# Mutating an antibody Fv against an ArsR family regulator

The target is an ArsR family transcriptional regulator from a Candidatus Bathyarchaeota archaeon, possibly a single domain of it.

Target sequence: MEIEEVFSSKPRMKILRLVARLGALNVSDIARRIKLNYSTTNQHLKLLEAEGILQQRVYGRIRIYRFNDGAPKAIAVKNLIETWEQNK

Starting Fv, with each chain numbered sequentially: VH: EVQLVESGGDLVKPGGSLKLSCAASGFPFNLYALSWVRQTPDKRLEWVATISRDGSYTYYPDTVKGRFTISRDNAKNTLYLQMSSLKSEDTAMYYCTRALSYDDEIPDFMGYWGQGTSVTVSS VL: NIMMTQSPSSLAVSAGEKVTMNCKSSQSFYYDDRGMYRLAWYQQKPGQSPKLLIYWPFLQGSGVPDRFTGSGSGTDFTLTISSVQTEDLAVYYCHQTDDDGRNTFGGGTKLEIK

Predicted starting complex, target first:
């Protein structure tokens, strides 16, 4: 997927900023904080996982998303967000 | 790469004072809460102090409250621990730590650790 | 006061064996906003600084092999190493934060390889 397609969505950018700031969150918590329904939030998370930016971790019924720390794309996106946040 | 380098550890007498420093690099220093954790000779870990990313909140256990002061200089990417009224039980390796995530006034976990600086309080 | 008790205090196993160690807290600190317990595990190899191993309390830290798993709930938590390697010789510490920002560590479990 092209870079502009990944980053053209306000909800996806809100998710990325939130996960960078808080480290790891479950799907319901993300949905609540960005003020979207669960299904729409999950679609964005699935897209970000498929791009290798976020990774899902599952323990029992708890599904958590965090940055995929080993992937170059995920490292670059996280660094972009942190640099932006440091300088606003 | 996140780096935390402690310095200023020394041999001091009981009742003395000492200031530790931690030079940080490889991350946006002003986004992250920082802590000091010490390891005593019996290998126990003890939390010593935490400071929020902008320095507006500080937290201490009762064992050091009133004797130790954590501070930070975000322009210099440096964390400090001012220790006074030192006791023999303050003898430890002192580690600088960074929170795993940011924008949290109270860090969840010590995500990164320095190599430590040794403090010995002895007559 | 919050107390963290680890057991056993030490154990020795052969490489390839499964290892389980326990951490018990006097109080439970479930973070409702995140849906997770405020518990972590740290590994300290000889001559090294502690390193974050497991947090929330089942997520591996950066670069942590999948053989390390965390589990538990309430006040009882477990660290499991599914097939111990010689490089896993270390002291393992559990840790939690409370709602007032206080941090407490367990006394540690020393793992030795026969």

Every structure and effect described here is a prediction, and none rests on a measurement.

## The CDR loops facing target Arg21 and Arg57

The first candidate carries VH Ser101Gly, Tyr102Leu and Asp103Val, and is predicted to bind far worse than the starting design. In the original CDR-H3, VH Ser101 rests against target Leu22 and VH Asp103 forms a salt bridge with target Arg21. VH Tyr102 lies against target Ala20, Arg21 and Glu82, with a backbone-to-backbone hydrogen bond to that arginine. The mutant cannot be placed reliably on the target, plausibly because an aromatic ring and a complementary charge disappear together. The starting Fv remains the working design.

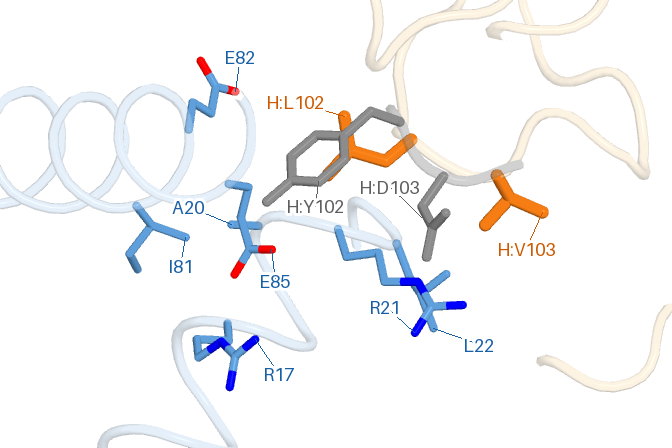
VH Tyr102Leu and Asp103Val near target Ala20, Arg21 and Glu82, with old side chains in gray, new ones in orange and target residues in blue. Each close-up shows one of several predicted models, with close polar atoms joined by dashes; the description keeps to bonds found in a majority of the models.

Pairing VH Phe29Thr with VL Leu59Phe is predicted to be strongly deleterious. VH position 29 only grazes target Gln86 with either side chain. In CDR-L2, VL Leu59 sits against target Arg57, whereas the phenylalanine meets target Ala24, Tyr59 and Ile64. Its neighbour VL Phe58 gains a backbone hydrogen bond to target Tyr59 but leaves Ile64, and VH Tyr32 replaces VH Tyr102 in packing against target Glu82. The added ring may crowd CDR-L2, or the removed one may have supported CDR-H1 from within.

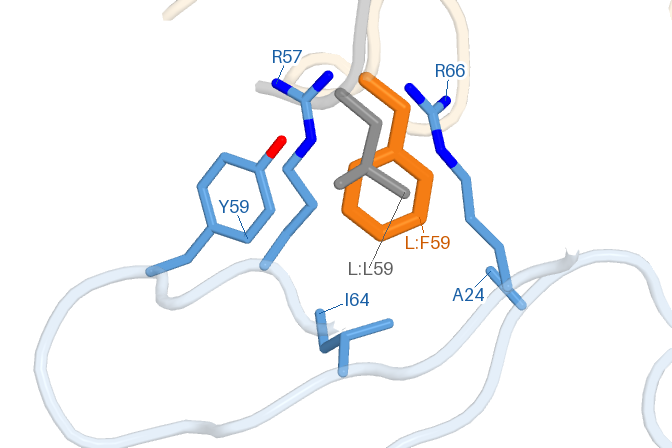
VL Leu59Phe beside target Ala24, Arg57, Tyr59 and Ile64.

With VH Leu31His, VH Ser101Gln and VL Leu59Gln, the Fv is much less likely to bind, by the model. Beforehand, VH Leu31 covers Glu82, Glu85 and Gln86 on a target helix, while the other positions touch target Leu22 and Arg57. No dependable complex emerges to show new contacts. Even charged side chains offer nonpolar stems for packing, so polar replacements for the leucines may fit less well.

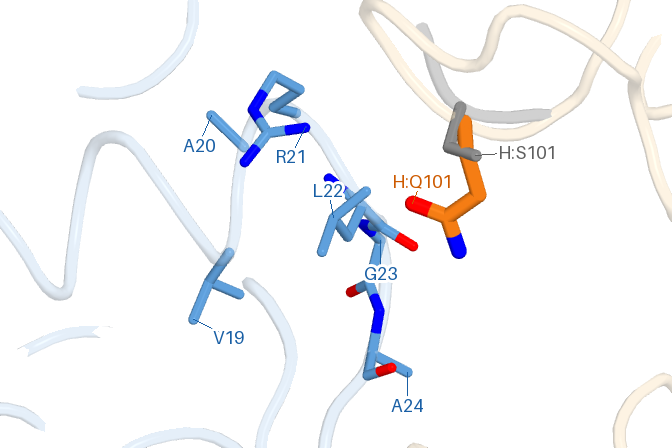
VH Ser101Gln, laid onto the earlier design's pose, near target Arg21, Leu22 and Gly23.

## The helix at target Glu82 and the strand at target Arg66

The candidate with VH Pro28Phe and VL Asp33Gly is predicted to bind better. In CDR-H1, the proline contacts target Glu82 and Gln86, and the phenylalanine extends this to Thr83, although VH Leu31 lets go of target Gln86. In CDR-L1, VL Asp33 has a backbone hydrogen bond to target Arg32, while the glycine merely brushes target Asp29, Arg32 and Arg33. Broader coverage of the helix is a reasonable explanation, but the freer glycine backbone could also help. Both mutations enter the working design.

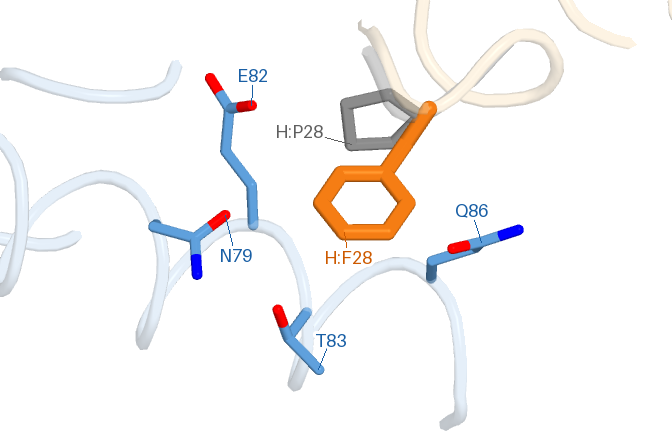
VH Pro28Phe with target Asn79, Glu82, Thr83 and Gln86.

VH Tyr102Phe together with VL Tyr55Gln gives a candidate predicted to bind far worse. The phenylalanine keeps the tyrosine's contacts and also reaches target Glu85. Framework residue VL Tyr55 hydrogen-bonds to target Arg66, but the shorter glutamine hardly reaches Arg66 or Ala24. This suggests the VL mutation as the cause, without excluding a cost from the missing VH hydroxyl.

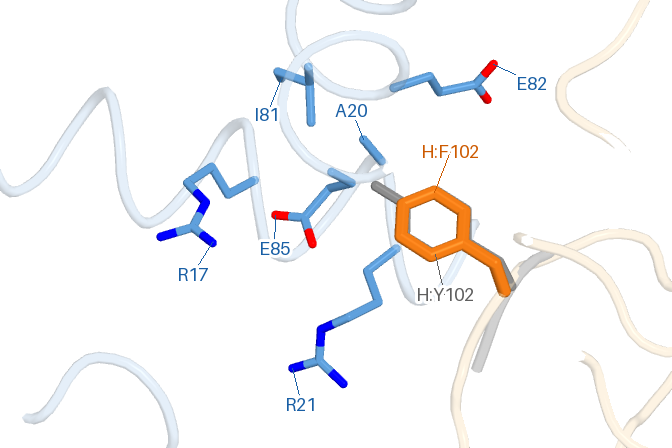
VH Tyr102Phe among target Ala20, Arg21, Glu82 and Glu85.

Next come VH Tyr102Lys, VL Gly33Tyr and VL Arg34Ser, a combination predicted to be highly deleterious. In the working design, VL Arg34 hydrogen-bonds to the backbone of target Leu22 and Ala24 and pairs with target Asp29. Serine has neither that reach nor that charge. The lysine would put a positive charge near target Arg21, and the new tyrosine adds bulk where glycine makes little contact. These remain inferences, since the model finds no trustworthy binding arrangement.

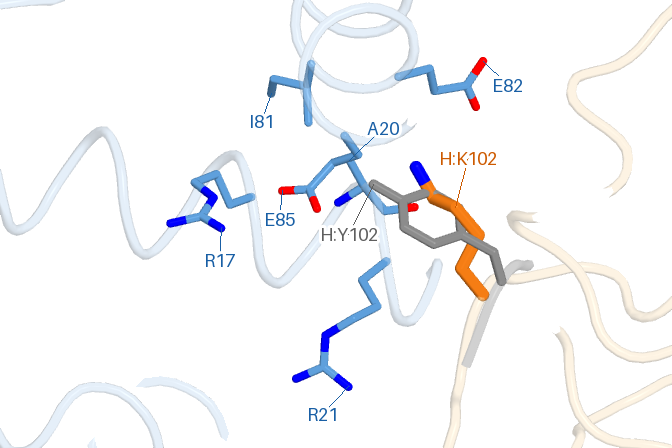
VH Tyr102Lys near target Arg17, Arg21, Glu82 and Glu85.

Introducing VH Ser101Asp and VL Tyr55Asp makes the Fv less likely to bind, by the model. VH Asp101 touches target Gly23 as well as Leu22, and VL Asp55 turns the hydrogen bond with target Arg66 into a salt bridge. Packing also grows elsewhere, so the contacts do not explain the result. The cost of stripping water from the carboxylates may outweigh what they gain.

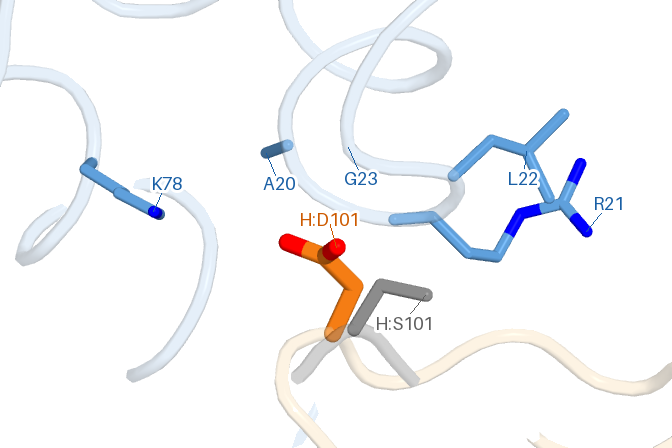
VH Ser101Asp beside target Arg21, Leu22, Gly23 and Lys78.

## Target Tyr59, target Leu22 and the periphery

A candidate bearing VH Asn30Asp and VL Phe58Thr is predicted to bind much worse. VH Asn30 originally leans on target Gln86, and VL Phe58 on target Tyr59 and Ile64. The mutant's position on the target is uncertain. Threonine is probably too small to cover that hydrophobic patch, and the aspartate brings negative charge toward an already acidic helix.

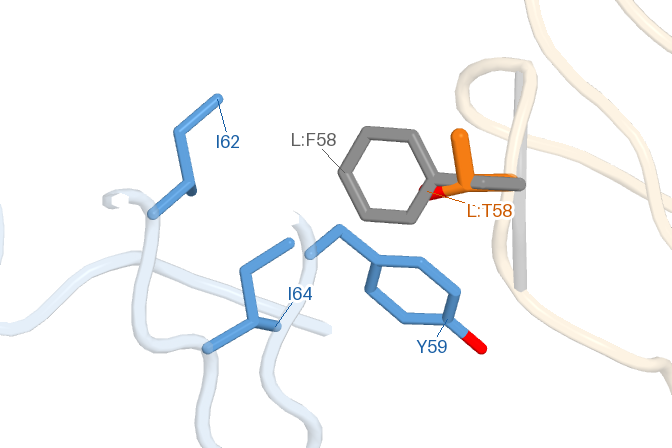
VL Phe58Thr, laid onto the earlier design's pose, with target Tyr59, Ile62 and Ile64.

For VH Leu31Tyr with VH Ser101Leu, the predicted effect is strongly deleterious. Both mutations enlarge side chains already in contact, the first with target Glu82 and Glu85 and the second with target Leu22. Crowding is a possible cause, though there is no reliable mutant complex in which to check it.

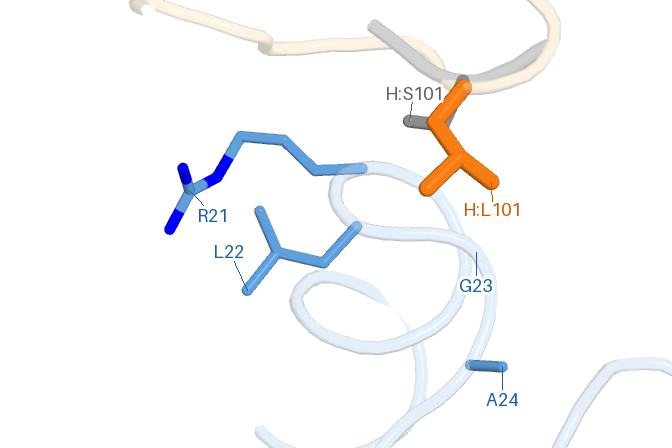
VH Ser101Leu, laid onto the earlier design's pose, near target Arg21, Leu22, Gly23 and Ala24.

With VH Ser52Asn and VL Tyr37Asp, the Fv is more likely to bind, by the model. Neither position, in CDR-H2 and CDR-L1 respectively, touches the target consistently before or after. Elsewhere, backbone hydrogen bonds seen in the starting design return, from VL Arg34 to target Asn26 and from VL Gly72 to target Tyr59. The effect may be indirect, through loop shape. The working design takes up both mutations.

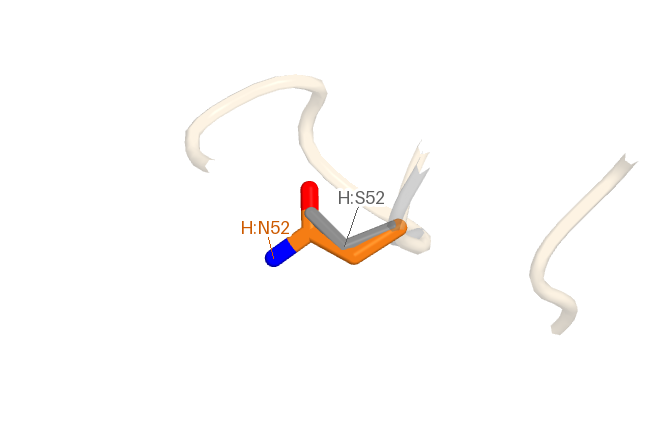
VH Ser52Asn, with no target residue close enough to be drawn.

The combination of VH Leu34Met, VH Ser101Thr and VL Pro57Ala is predicted to be beneficial. Like the serine in the working design, VH Thr101 hydrogen-bonds to the backbone of target Arg21 and rests on Leu22. The other two positions have no persistent target contact in either form, so the contacts leave the gain unexplained. Threonine keeps the hydroxyl and adds only a methyl group, which may suit a tight site. All three mutations are carried forward.

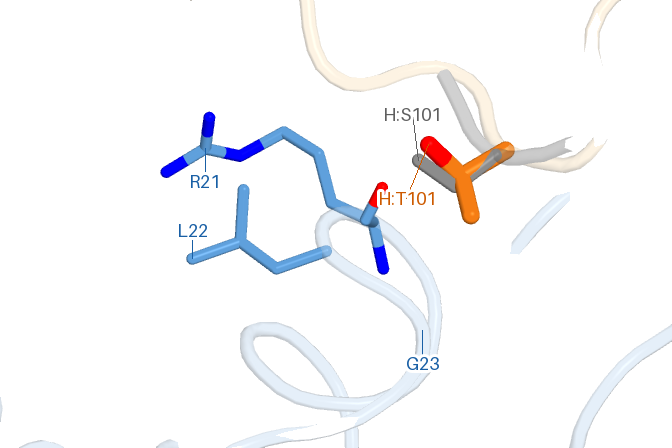
VH Ser101Thr beside target Arg21, Leu22 and Gly23.

## Around target Asp29, Arg33 and Ile64

VH Glu105Asp and VL Phe58Leu yield a candidate predicted to bind worse. VH Glu105 forms a salt bridge with target Arg33, whereas the shorter aspartate only skims target Arg21. VL Leu58 keeps just a faint contact with target Tyr59, where the ring covered both Tyr59 and Ile64. Nearby contacts rearrange, with VL Met36 leaving target Ile64 and VL Leu59 shifting from target Arg57 to Tyr59. Both mutations preserve chemical character, which suggests that reach and shape matter too.

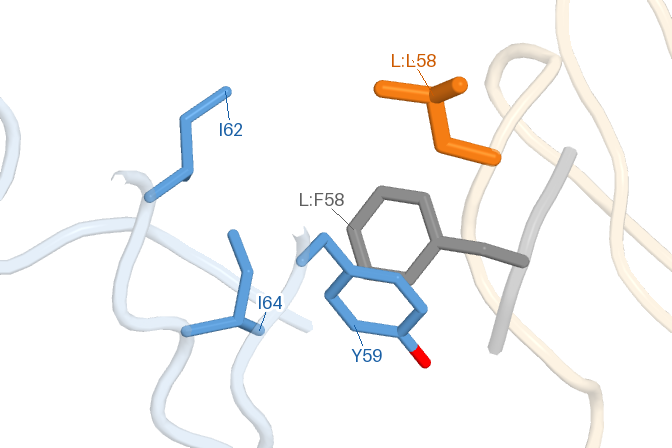
VL Phe58Leu facing target Tyr59, Ile62 and Ile64.

Combining VL Arg34Ile with VL Ser62Tyr is predicted to be deleterious. Isoleucine gives up the arginine's hydrogen bonds to the target backbone and its salt bridge with target Asp29, and VH Glu105 loses its bridge to target Arg33. VL Tyr62 settles against target Asp69 and Gly70, where serine made little contact. This and smaller gains elsewhere apparently fail to offset the lost polar network.

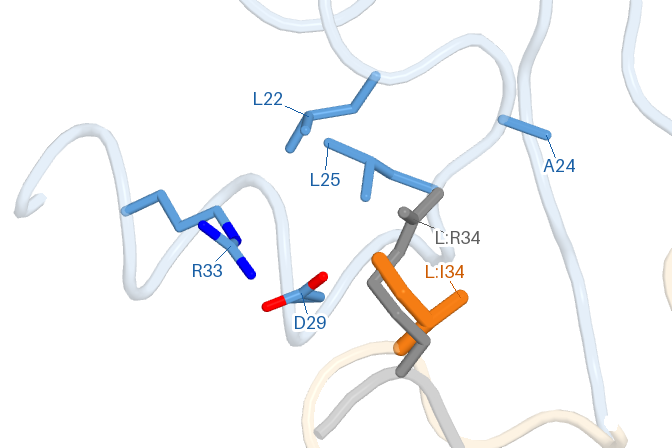
VL Arg34Ile near target Leu22, Ala24, Asp29 and Arg33.

The pair VH Tyr57Ser and VL Asp32Glu is predicted to be roughly neutral. Neither position engages the target steadily with either side chain, which may explain the tolerance. The salt bridge from VH Glu105 to target Arg33 disappears here too, hinting that it contributes little. The working design stays as it is.

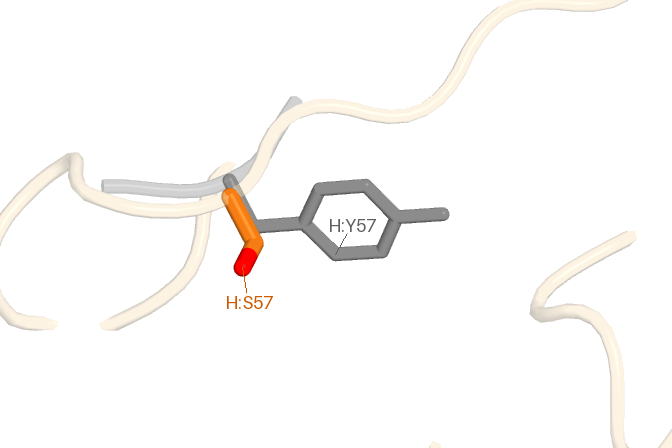
VH Tyr57Ser, with no target residue near enough to appear.

## VH along target Glu82 to Gln86

Given VH Asn30Pro and VH Tyr102Leu, the Fv is predicted to bind far worse. The proline loses only a glancing contact with target Gln86. The leucine retains the backbone hydrogen bond and packing with target Arg21, but no longer reaches Ala20, Glu82 or Glu85. VH Phe28 and VH Leu31 also lose part of their hold on the helix. The missing ring, a proline-induced change in CDR-H1, or both could be responsible.

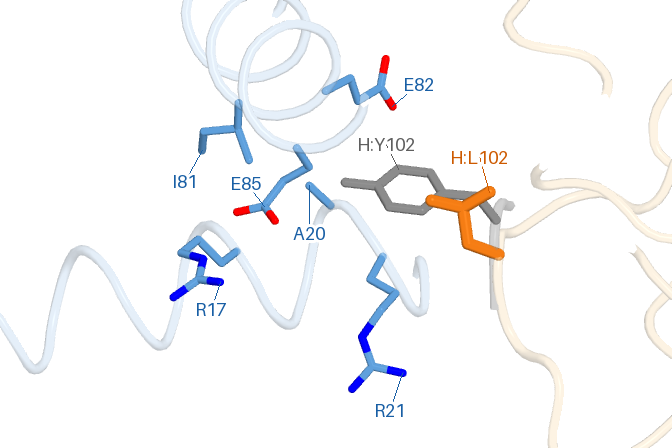
VH Tyr102Leu among target Ala20, Arg21, Glu82 and Glu85.

A candidate with VH Phe28Tyr, VH Tyr102Ser and VL Arg34Ser is much less likely to bind, by the model. VH Tyr28 keeps the phenylalanine's packing and adds a hydrogen bond to target Thr83. However, VH Ser102 retains only the backbone bond to target Arg21, and VL Ser34 has just a backbone bond to target Asn26 in place of the arginine's network. VH Thr101 loses its hydrogen bond as well. These losses probably overwhelm any benefit from the new hydroxyl.

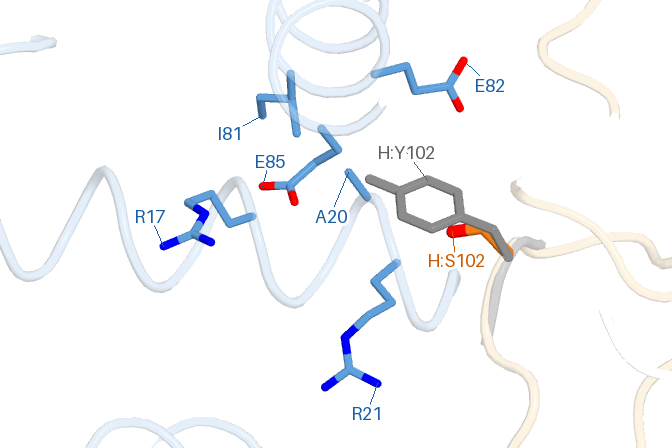
VH Tyr102Ser with target Ala20, Arg21, Glu82 and Glu85.

Together, VH Phe28Asn, VH Leu31Phe and VL Ser62Asp are predicted to be deleterious. Both VH positions, which had spanned a turn of the helix, now contact only target Gln86, with the asparagine hydrogen-bonding to its backbone. VH Tyr32 loses its hydrogen bond to target Glu82, and VH Tyr102 leaves target Glu85. VL Asp62 lies close to target Asp69, so charge repulsion may add to the cost of reduced packing. The working design is unchanged.

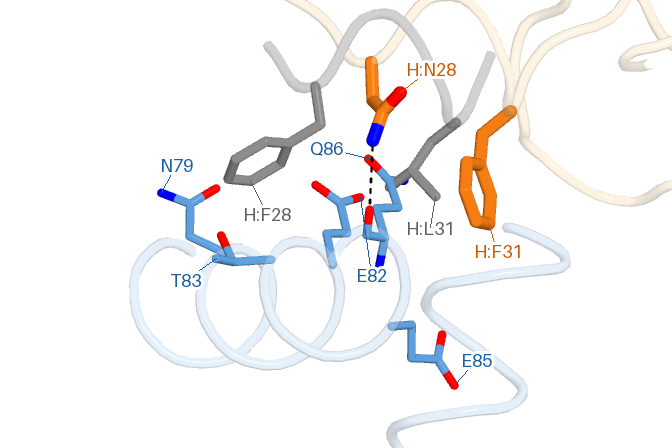
VH Phe28Asn and Leu31Phe beside target Glu82, Thr83, Glu85 and Gln86.

## What this target wants from a binder

The best design overall carries VH Pro28Phe, Leu34Met, Ser52Asn and Ser101Thr, with VL Asp33Gly, Tyr37Asp and Pro57Ala. It is predicted to bind far better than the starting Fv, and its interface is modelled with confidence.

Final sequence: VH: EVQLVESGGDLVKPGGSLKLSCAASGFFFNLYAMSWVRQTPDKRLEWVATINRDGSYTYYPDTVKGRFTISRDNAKNTLYLQMSSLKSEDTAMYYCTRALTYDDEIPDFMGYWGQGTSVTVSS VL: NIMMTQSPSSLAVSAGEKVTMNCKSSQSFYYDGRGMDRLAWYQQKPGQSPKLLIYWAFLQGSGVPDRFTGSGSGTDFTLTISSVQTEDLAVYYCHQTDDDGRNTFGGGTKLEIK

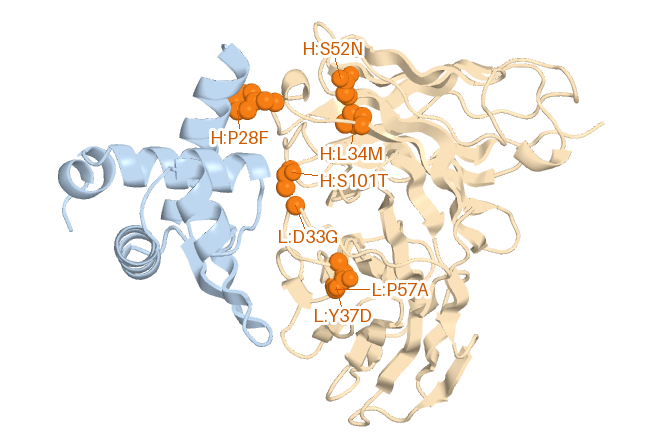
The whole final complex, with the target in pale blue, the binder in pale orange and side chains that differ from the start as orange spheres.

Because the mutations come in groups, preferences at single positions are inferences. Along the target helix from Glu82 to Gln86, the predictions favor broad packing from an aromatic ring at VH 28 and leucine at VH 31, with VH Tyr32 hydrogen-bonding to target Glu82. They favor an aromatic ring at VH 102 to link that helix with target Ala20 and Arg21. Beside it, the preferred design has a small hydroxyl-bearing residue at VH 101 and an aspartate at VH 103 paired with target Arg21.

In VL, the predictions favor arginine at position 34 to reach target Asp29 and the nearby backbone, and tyrosine at 55 for target Arg66. VL Phe58 and Leu59, helped by VL Met36 and Gln60, cover the target strands at Arg57, Tyr59 and Ile64.

The predictions disfavor candidates that remove the rings at VH 102, VL 55 or VL 58, shorten VL Arg34, put bulk at VH 31 or VH 101, or place an acid beside target Asp69. They give little reason to trade established contacts for one new hydrogen bond or salt bridge. They favor keeping these anchors while extending packing at the rim and varying loop residues outside the direct contact surface.